# Varying a nanobody against an Arenimonas YcgL domain-containing protein

Target, possibly one domain of the protein: MPVFVYKSLRKPDTYLYVPARDAFGAVPEAVQAPLKPWQFVLEFELTTGRRLARVDAAVLARNLAERGFHLQFPPTVLDPLVAGGVGDG

Starting nanobody (VHH): QVQLVESGGGLVQAGGSLRLSCTASGYDLADMFLAWYRQAPGKERELVAAIDPDGDSSYADSVKGRFTISRDNTKNTVSLQMDSLKPEDTAVYYCNAIQLSARTSRIKEFWGQGTQVTVSS

Computed backbone of the complex, before any changes:
């Protein structure tokens, strides 16, 4: 499944993933408004078994399929799987 | 059960001020995206102001410089200070709260019942 990644220019280390380019319509206005503008970062193909540094691939795939976006914040407590982008841990 | 309860609405003359308040029971607002929407008769509901969990806010162009959204996590409350009110601000104002999880697909969204604001000329 194709994934399009955007970063918030207002909030550091905050990323939005959508299943189509510029597909922001599924994101609630109240969530987007304090985070806009968005900057496109990259596009990739999400496949079964893909390892991602900042997000669990299964969670990402489910959120994209079921709600049409995934929003990733830096954690309050470091998550060993996504913390600091240090390896696939 | 989560309930959002708005207060502070009423009738005010143009140029006046009102402060809306929205208090949650049954759920903690601290991690949530909070917003005020409004709906005038015959119009679609529109976003007025939004504030994220860290306190960063955004406003509709029509209210910038006149309205201020704020949150007080110790009182579990989001507020909207409305200054320099105009007749076109007349609407029912709704409190909105959204919780996102990075680990699940669920969005939890809550709405208040609304509070009437009427601005007379």
């Amino acid at each position: 499944m194709p994934v399009f990644v955007y970063k918030s220019l207002r909030k550091p280390d905050t990323y939005l993933y959508v299943p189509a380019r510029d597909a922001f319509g599924a994101v609630p206005e109240a969530v987007q408004a304090p985070l806009k503008p968005w900057q496109f970062v990259l596009e990739f193909e999400l496949t079964t078994g893909r390892r991602l540094a900042r997000v669990d691939a299964a969670v990402l795939a489910r959120n994209l399929a079921e709600r049409g976006f995934h929003l990733q914040f830096p954690p309050t407590v470091l998550d060993p799987l996504v913390a600091g982008g240090v390896g696939d841990g | 059960q989560v309930q959002l309860v708005e207060s502070g609405g009423g009738l005010v003359q143009a140029g006046g001020s009102l402060r809306l308040s929205c208090t949650a029971s049954g759920y903690d607002l601290a991690d949530m995206f909070l917003a005020w929407y409004r709906q005038a008769p015959g119009k679609e509901r529109e976003l007025v102001a939004a504030i994220d969990p860290d306190g960063d806010s955004s406003y509709a162009d029509s209210v910038k410089g006149r309205f201020t959204i704020s949150r007080d996590n110790t009182k579990n409350t989001v507020s909207l200070q409305m200054d320099s009110l105009k007749p076109e601000d007349t609407a029912v104002y709704y409190c909105n709260a959204i919780q996102l999880s990075a680990r699940t697909s669920r969005i939890k969204e809550f709405w208040g019942q609304g509070t009437q604001v009427t601005v007379s000329s």

The starting binder covered two neighbouring patches. Its CDR1, CDR2 and framework lay against the target helix from Glu29 to Leu35, with binder Asp52 and Asp54 forming salt bridges to target Lys11. CDR3 reached across target Val31, Phe69 and Leu71 towards the polar Asn63, Glu66 and Arg67.

All structures and effects on binding were computed, not measured. Each variant was compared with the template, the best design at that point. Residues are numbered sequentially along each chain, not by an antibody scheme.

## Asp54→Lys/Ser101→Ala

This variant was expected to reduce affinity and was dropped. In CDR2, lysine replaced a salt bridge to target Lys11 with a like charge, while in CDR3 position 101 lost its backbone hydrogen bond to target Arg67. Either loss could have been responsible.

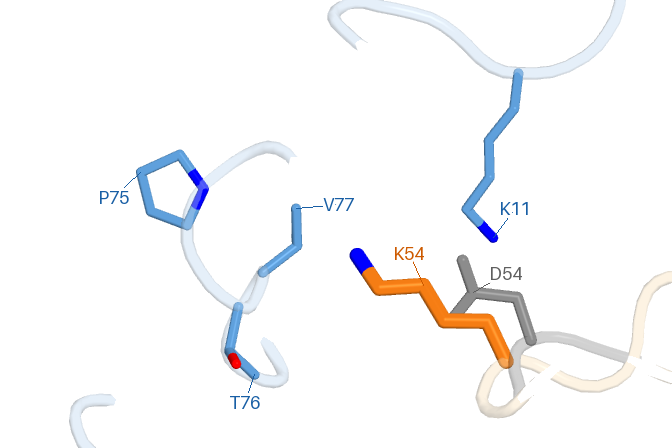
Asp54→Lys near target Lys11, Pro75 and Thr76, with the old side chain gray, the new one orange and target residues blue. Each close-up shows one of several predicted models, with close polar atoms joined by dashes; the discussion ignores those that don't recur across predictions.

## Ser58→Ala/Ile98→Val

The modelled interface improved, and this variant became the template. Ala58 in CDR2 gave up a hydrogen bond to the backbone of target Ala33 but still rested against that residue. Val98 in CDR3 kept isoleucine's contacts with target Pro28 and Val31, and binder Ala35 gained one with target Ala30. Smaller side chains may have let the helix settle closer.

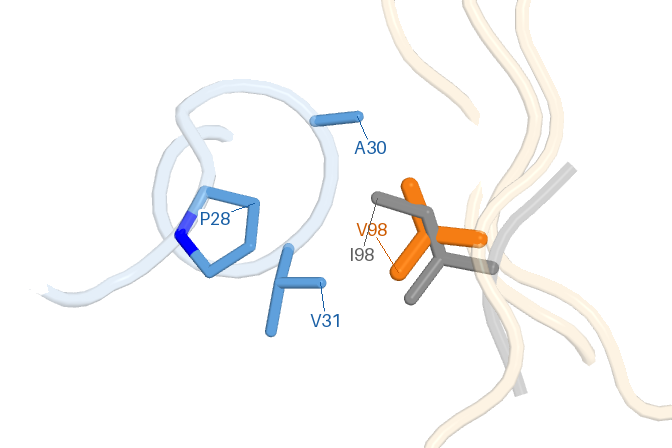
Ile98→Val beside target Pro28, Ala30 and Val31.

## Ala50→Phe/Arg106→Leu

Predicted affinity fell sharply, so the template stayed. No reliable binding arrangement emerged. Ala50 in CDR2 had fitted against target Ala30 and Pro34, whereas Arg106 in CDR3 had only grazed target Arg67, making crowding by the new ring the likelier cause.

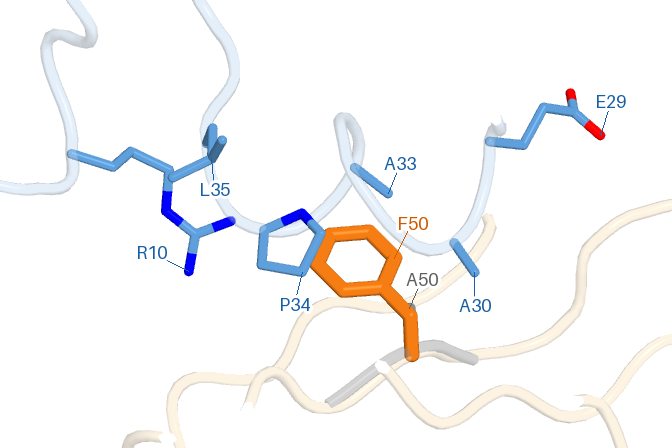
Ala50→Phe overlaid on the template's pose, near target Ala30, Ala33 and Pro34.

## Ala50→Phe/Thr104→Trp

The modelled interface deteriorated severely, and the variant, which could not be placed reliably, was discarded. Thr104 in CDR3 had made a backbone hydrogen bond to target Arg67. Tryptophan may have disturbed it, but the change shared with the previous variant pointed to bulk at position 50.

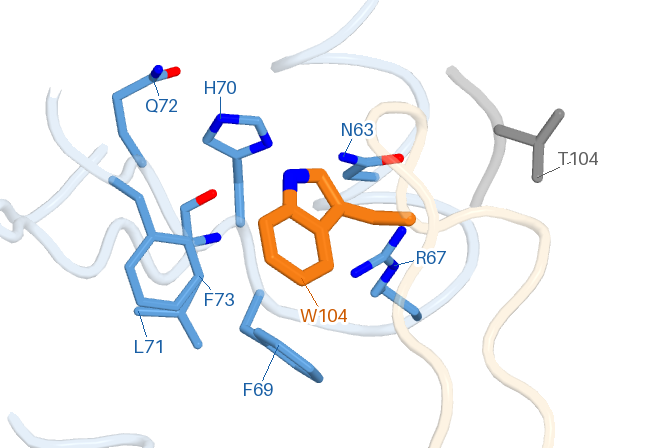
Thr104→Trp overlaid on the template's pose, near target Asn63, Arg67 and His70.

## Arg106→Pro/Ile107→Val

These changes were expected to reduce affinity and were not kept. Val107 preserved the packing against target Arg67 and Phe69, and Pro106 only brushed target Asn63. However, binder Arg103 lost its backbone hydrogen bond to target Arg62, and Ser105 its packing against target Glu66. Proline's constrained backbone may have reshaped CDR3.

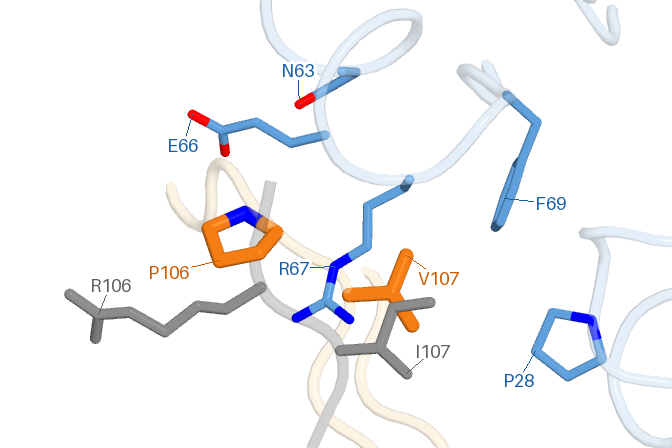
Arg106→Pro/Ile107→Val near target Asn63, Arg67 and Phe69.

## Ala50→Ile/Leu100→Asp

A large loss of predicted affinity ruled this pair out, and no dependable complex was obtained. Isoleucine added bulk opposite target Ala30 and Pro34. Aspartate put a charge where Leu100 in CDR3 had covered the nonpolar target Val31 and Phe69. Both were plausible liabilities.

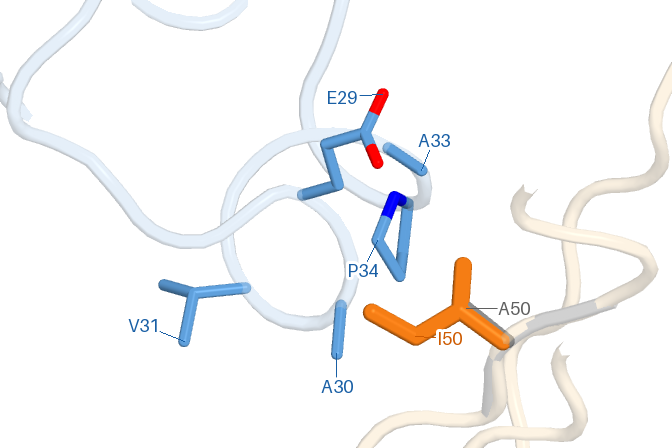
Ala50→Ile overlaid on the template's pose, facing target Ala30, Ala33 and Pro34.

## Phe33→Tyr/Ile107→Leu

Expected affinity was essentially unchanged, and the template was retained. Tyr33 in CDR1 held target Val31 but lost Phe73, while Leu107 added target Pro28 to its contacts with Arg67 and Phe69. That extra packing may have offset the losses, which included backbone hydrogen bonds from binder Arg103 and Thr104.

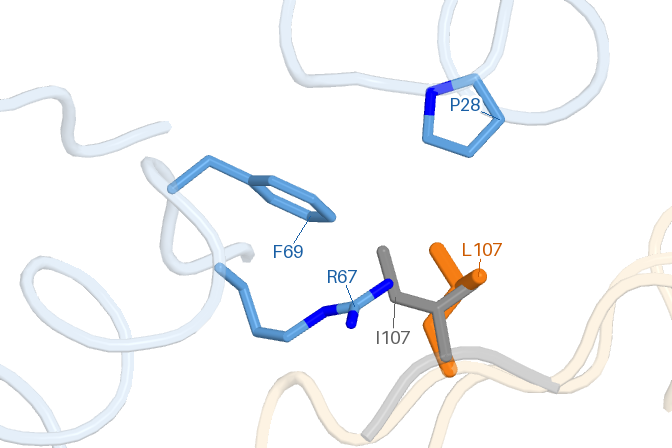
Ile107→Leu among target Pro28, Arg67 and Phe69.

## Leu100→Ile/Ser105→Gly

This pair was expected to enhance affinity and was carried forward. Ile100 stayed on target Val31 and exchanged Phe69 for Phe73, which now met binder Ala102 instead of Phe33. Gly105 shed serine's contacts with target Glu66 but kept the backbone hydrogen bond to Arg67, and binder Thr104 gained one to target Asn63. Isoleucine's branching and glycine's flexibility may together have reseated CDR3.

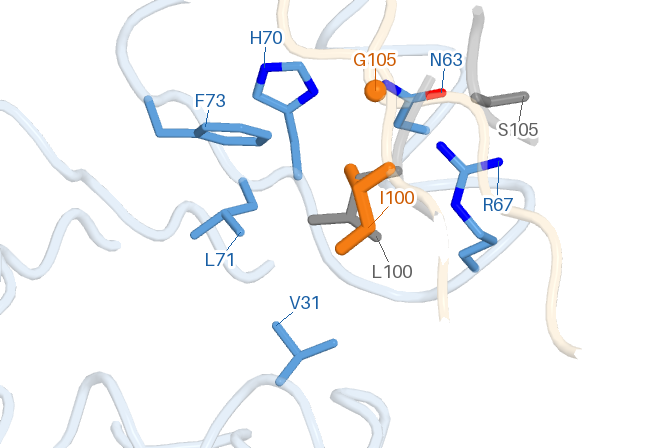
Leu100→Ile/Ser105→Gly near target Val31, Arg67 and Phe73, with the old binder overlaid on the new pose.

## Phe33→Leu/Ala35→Tyr

Predicted binding weakened greatly, leaving the template in place and the variant's position uncertain. Both CDR1 residues had faced the target helix, Phe33 against Val31, Pro34 and Leu35, and Ala35 against Ala30. Tyrosine probably did not fit the alanine's space, though losing the ring at position 33 could also have mattered.

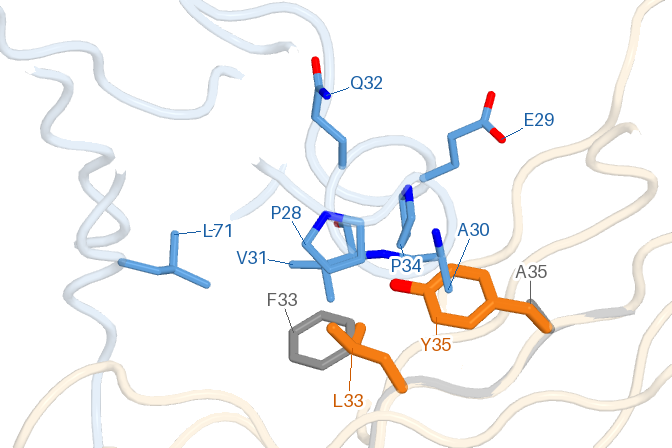
Phe33→Leu/Ala35→Tyr overlaid on the template's pose, near target Ala30, Val31 and Pro34.

## Asp28→Thr/Phe33→Tyr

The modelled interface deteriorated, and neither change was kept. Position 28 in CDR1 made no lasting contact with either side chain. Tyr33 retained target Val31 but left Pro34 and Leu35 for Phe73, which binder Ile100 and Ala102 no longer touched. Tyrosine, tolerated in an earlier pair, may now have competed with CDR3 for that ring.

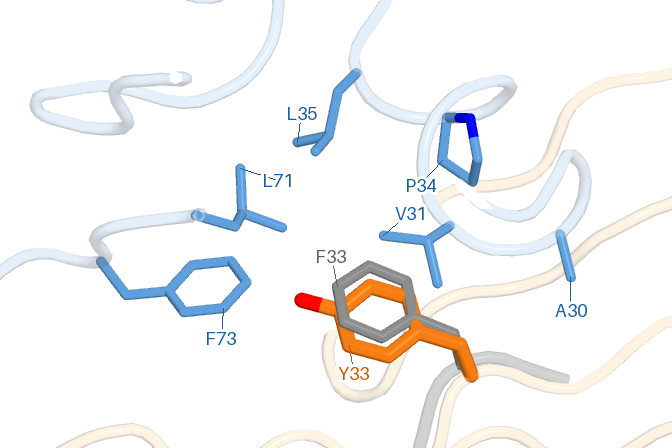
Phe33→Tyr beside target Val31, Pro34, Leu35 and Phe73.

## Ile100→Lys/Ile107→Gln

Expected to reduce affinity greatly, this variant was set aside. The binder shifted: Lys100 left target Val31 and Phe73 for Ala26 and the Gly25 backbone, and Gln107 lost hold of target Arg67 and Phe69. Polar side chains apparently could not replace the hydrophobic anchors of CDR3.

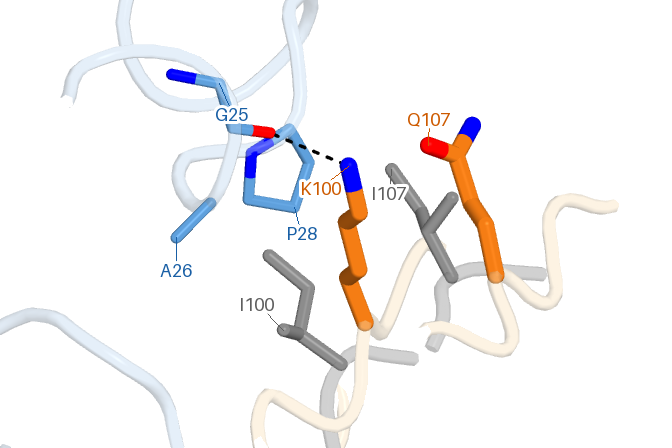
Ile100→Lys/Ile107→Gln near target Gly25, Ala26 and Pro28, with the old binder overlaid on the new pose.

## Phe33→Met/Gly105→Trp

The modelled interface deteriorated sharply, and the template stood. Met33 kept target Val31 but traded Pro34 and Leu35 for Phe73. Trp105 lay against target Arg62 and Glu66, without glycine's backbone hydrogen bond to Arg67. Binder Ile100 and Ala102 again lost target Phe73, suggesting that CDR3 had been displaced.

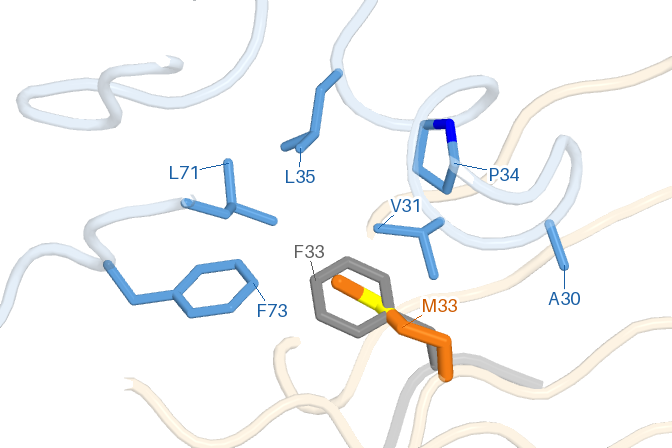
Phe33→Met near target Val31, Pro34, Leu35 and Phe73.

## Ala50→Trp/Arg106→Gln

Predicted affinity dropped steeply, and the variant was rejected with no trustworthy binding mode. Glutamine removed a positive charge near target Arg62, which in principle should have helped. Suspicion therefore fell on tryptophan, in the tight space against target Ala30 and Pro34.

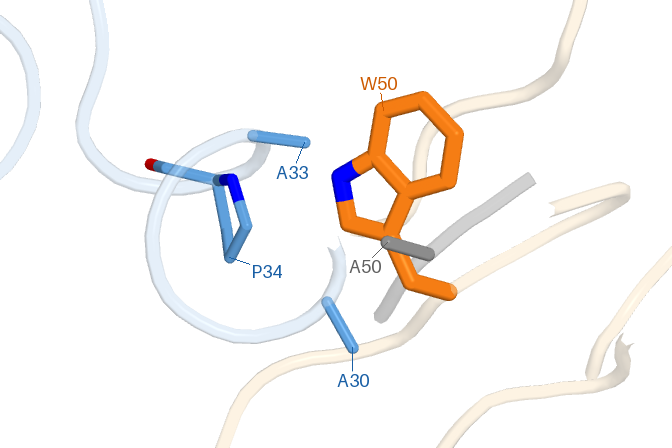
Ala50→Trp with target Ala30, Ala33 and Pro34.

## Asp31→Asn/Ile100→Leu

Lower affinity was expected, so Ile100 and Asp31 stayed. In CDR1, Asn31 lost only a marginal contact with target Thr76. Leu100 kept target Phe73 but moved from Val31 to Leu71, and binder Ala102 came off Phe73. Shape, as well as hydrophobicity, seemed to matter at position 100.

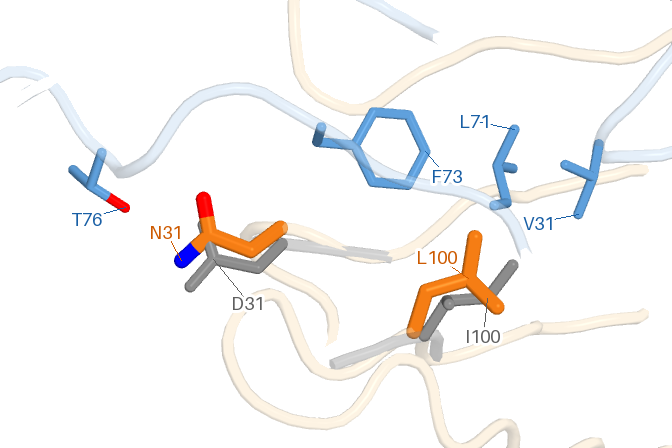
Asp31→Asn/Ile100→Leu near target Val31, Leu71, Phe73 and Thr76.

## Gln99→Tyr/Ile107→Val

The modelled interface improved, and both changes entered the template. Gln99 in CDR3 had lacked a stable partner, but tyrosine lay against Gly87 near the target's C-terminus, and binder Ser101 gained a hydrogen bond to target Asp88. Val107 simply maintained the contacts with target Arg67 and Phe69. The ring was the likelier contributor, although it was not tested alone.

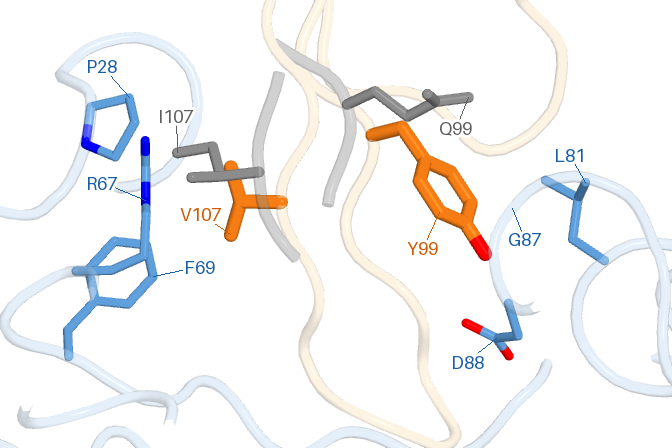
Gln99→Tyr/Ile107→Val with target Arg67, Phe69, Gly87 and Asp88.

## Asp31→Leu/Gly105→Arg

This combination was expected to reduce affinity and was not adopted. Leu31 removed a like charge near target Asp79 and touched Leu78. Where glycine had made only glancing contacts, Arg105 engaged target His70 and Phe73, and binder Arg106 gained a salt bridge to target Glu66. These gains did not explain the outcome, but binder Ala102's loss of target Phe73 and Pro75 may have outweighed them.

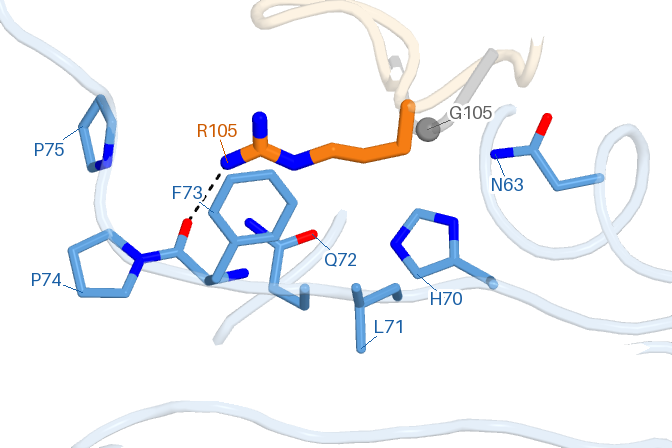
Gly105→Arg beside target His70, Phe73 and Pro75.

## Ala102→Pro/Lys108→Arg

Predicted affinity held about level, and the template was left alone. Pro102 reproduced alanine's backbone hydrogen bond to target Gln72 and its packing against Phe73 and Pro75. Further along CDR3, Arg108 lost only lysine's faint contacts with target Val86 and Gly87.

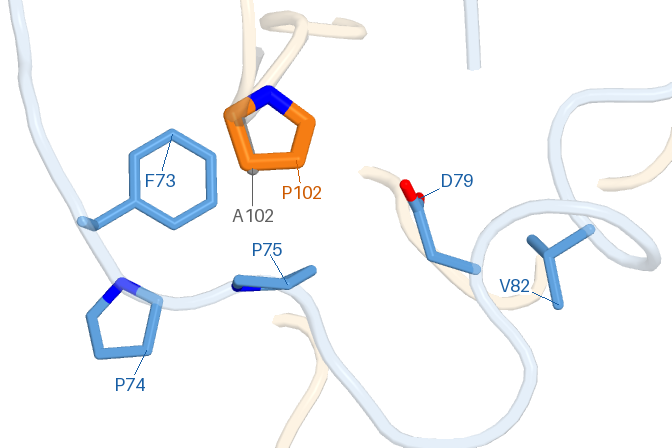
Ala102→Pro near target Phe73, Pro74 and Pro75.

## Ala35→Met/Asp52→Tyr

The modelled interface deteriorated drastically, giving no convincing complex, and the pair was dropped. Methionine enlarged the small residue facing target Ala30. Tyrosine replaced an aspartate that had paired with target Lys11 and rested on Pro34. Crowding, the lost salt bridge or both could have been the cause.

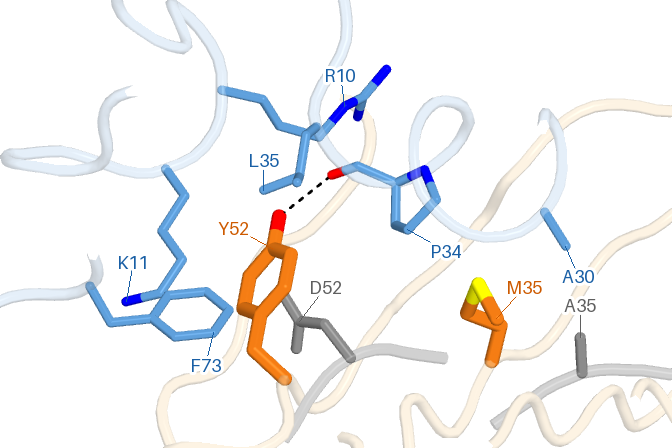
Ala35→Met/Asp52→Tyr with target Lys11, Ala30 and Pro34.

## Ser57→His/Ile100→Tyr

Weaker binding was predicted, and the template remained. His57 in CDR2 kept the backbone hydrogen bond to target Arg10. Tyr100 gained target Phe69 and a hydrogen bond to the Leu71 backbone, but left Val31. The binder shifted, separating its Asp52, Ser101 and Ala102 from target Pro34, Asp88 and Phe73, respectively. The larger ring probably forced that movement.

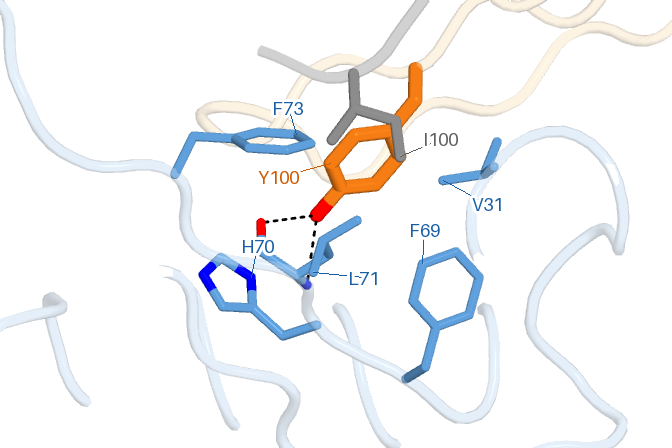
Ile100→Tyr among target Val31, Phe69, Leu71 and Phe73.

## Ser58→Ala/Ile98→Val/Gln99→Tyr/Leu100→Ile/Ser105→Gly/Ile107→Val

The best design carried these six changes. Its interface was modelled with confidence, and its predicted binding was far better than that of the start.

Final sequence: QVQLVESGGGLVQAGGSLRLSCTASGYDLADMFLAWYRQAPGKERELVAAIDPDGDSAYADSVKGRFTISRDNTKNTVSLQMDSLKPEDTAVYYCNAVYISARTGRVKEFWGQGTQVTVSS

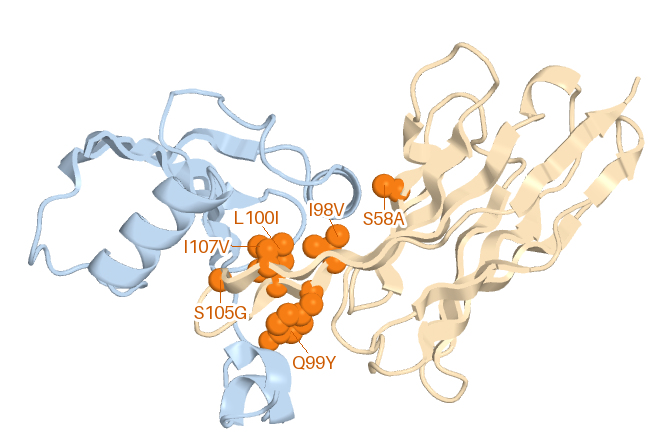
The final complex, with the target pale blue, the binder pale orange and the changed side chains as orange spheres.

## What the predictions favored

Against the target helix, the predictions favored small binder residues: Ala35 and Ala50 on target Ala30, Ala58 on Ala33, and Val98 on Pro28 and Val31. Binder Phe33 covered target Val31, Pro34 and Leu35, while the acidic Asp52, Asp54 and Asp56 paired with target Lys11.

In CDR3, they favored isoleucine at 100 on target Val31, Leu71 and Phe73, alanine or proline at 102 on Phe73 and Pro75, glycine at 105, and an aliphatic residue at 107 on target Arg67 and Phe69. Binder Tyr99 extended the interface to target Gly87, with Ser101, Arg103 and Thr104 supplying polar partners for target Asp88.

The predictions argued against bulk at binder positions 35, 50 and 105, charge or an aromatic ring at 100, and removing the acids at 52 or 54. Variants that pulled binder Ala102 off target Phe73 consistently fared worse, even when they added other contacts. Because changes always came in pairs, these single-position preferences remained inferences.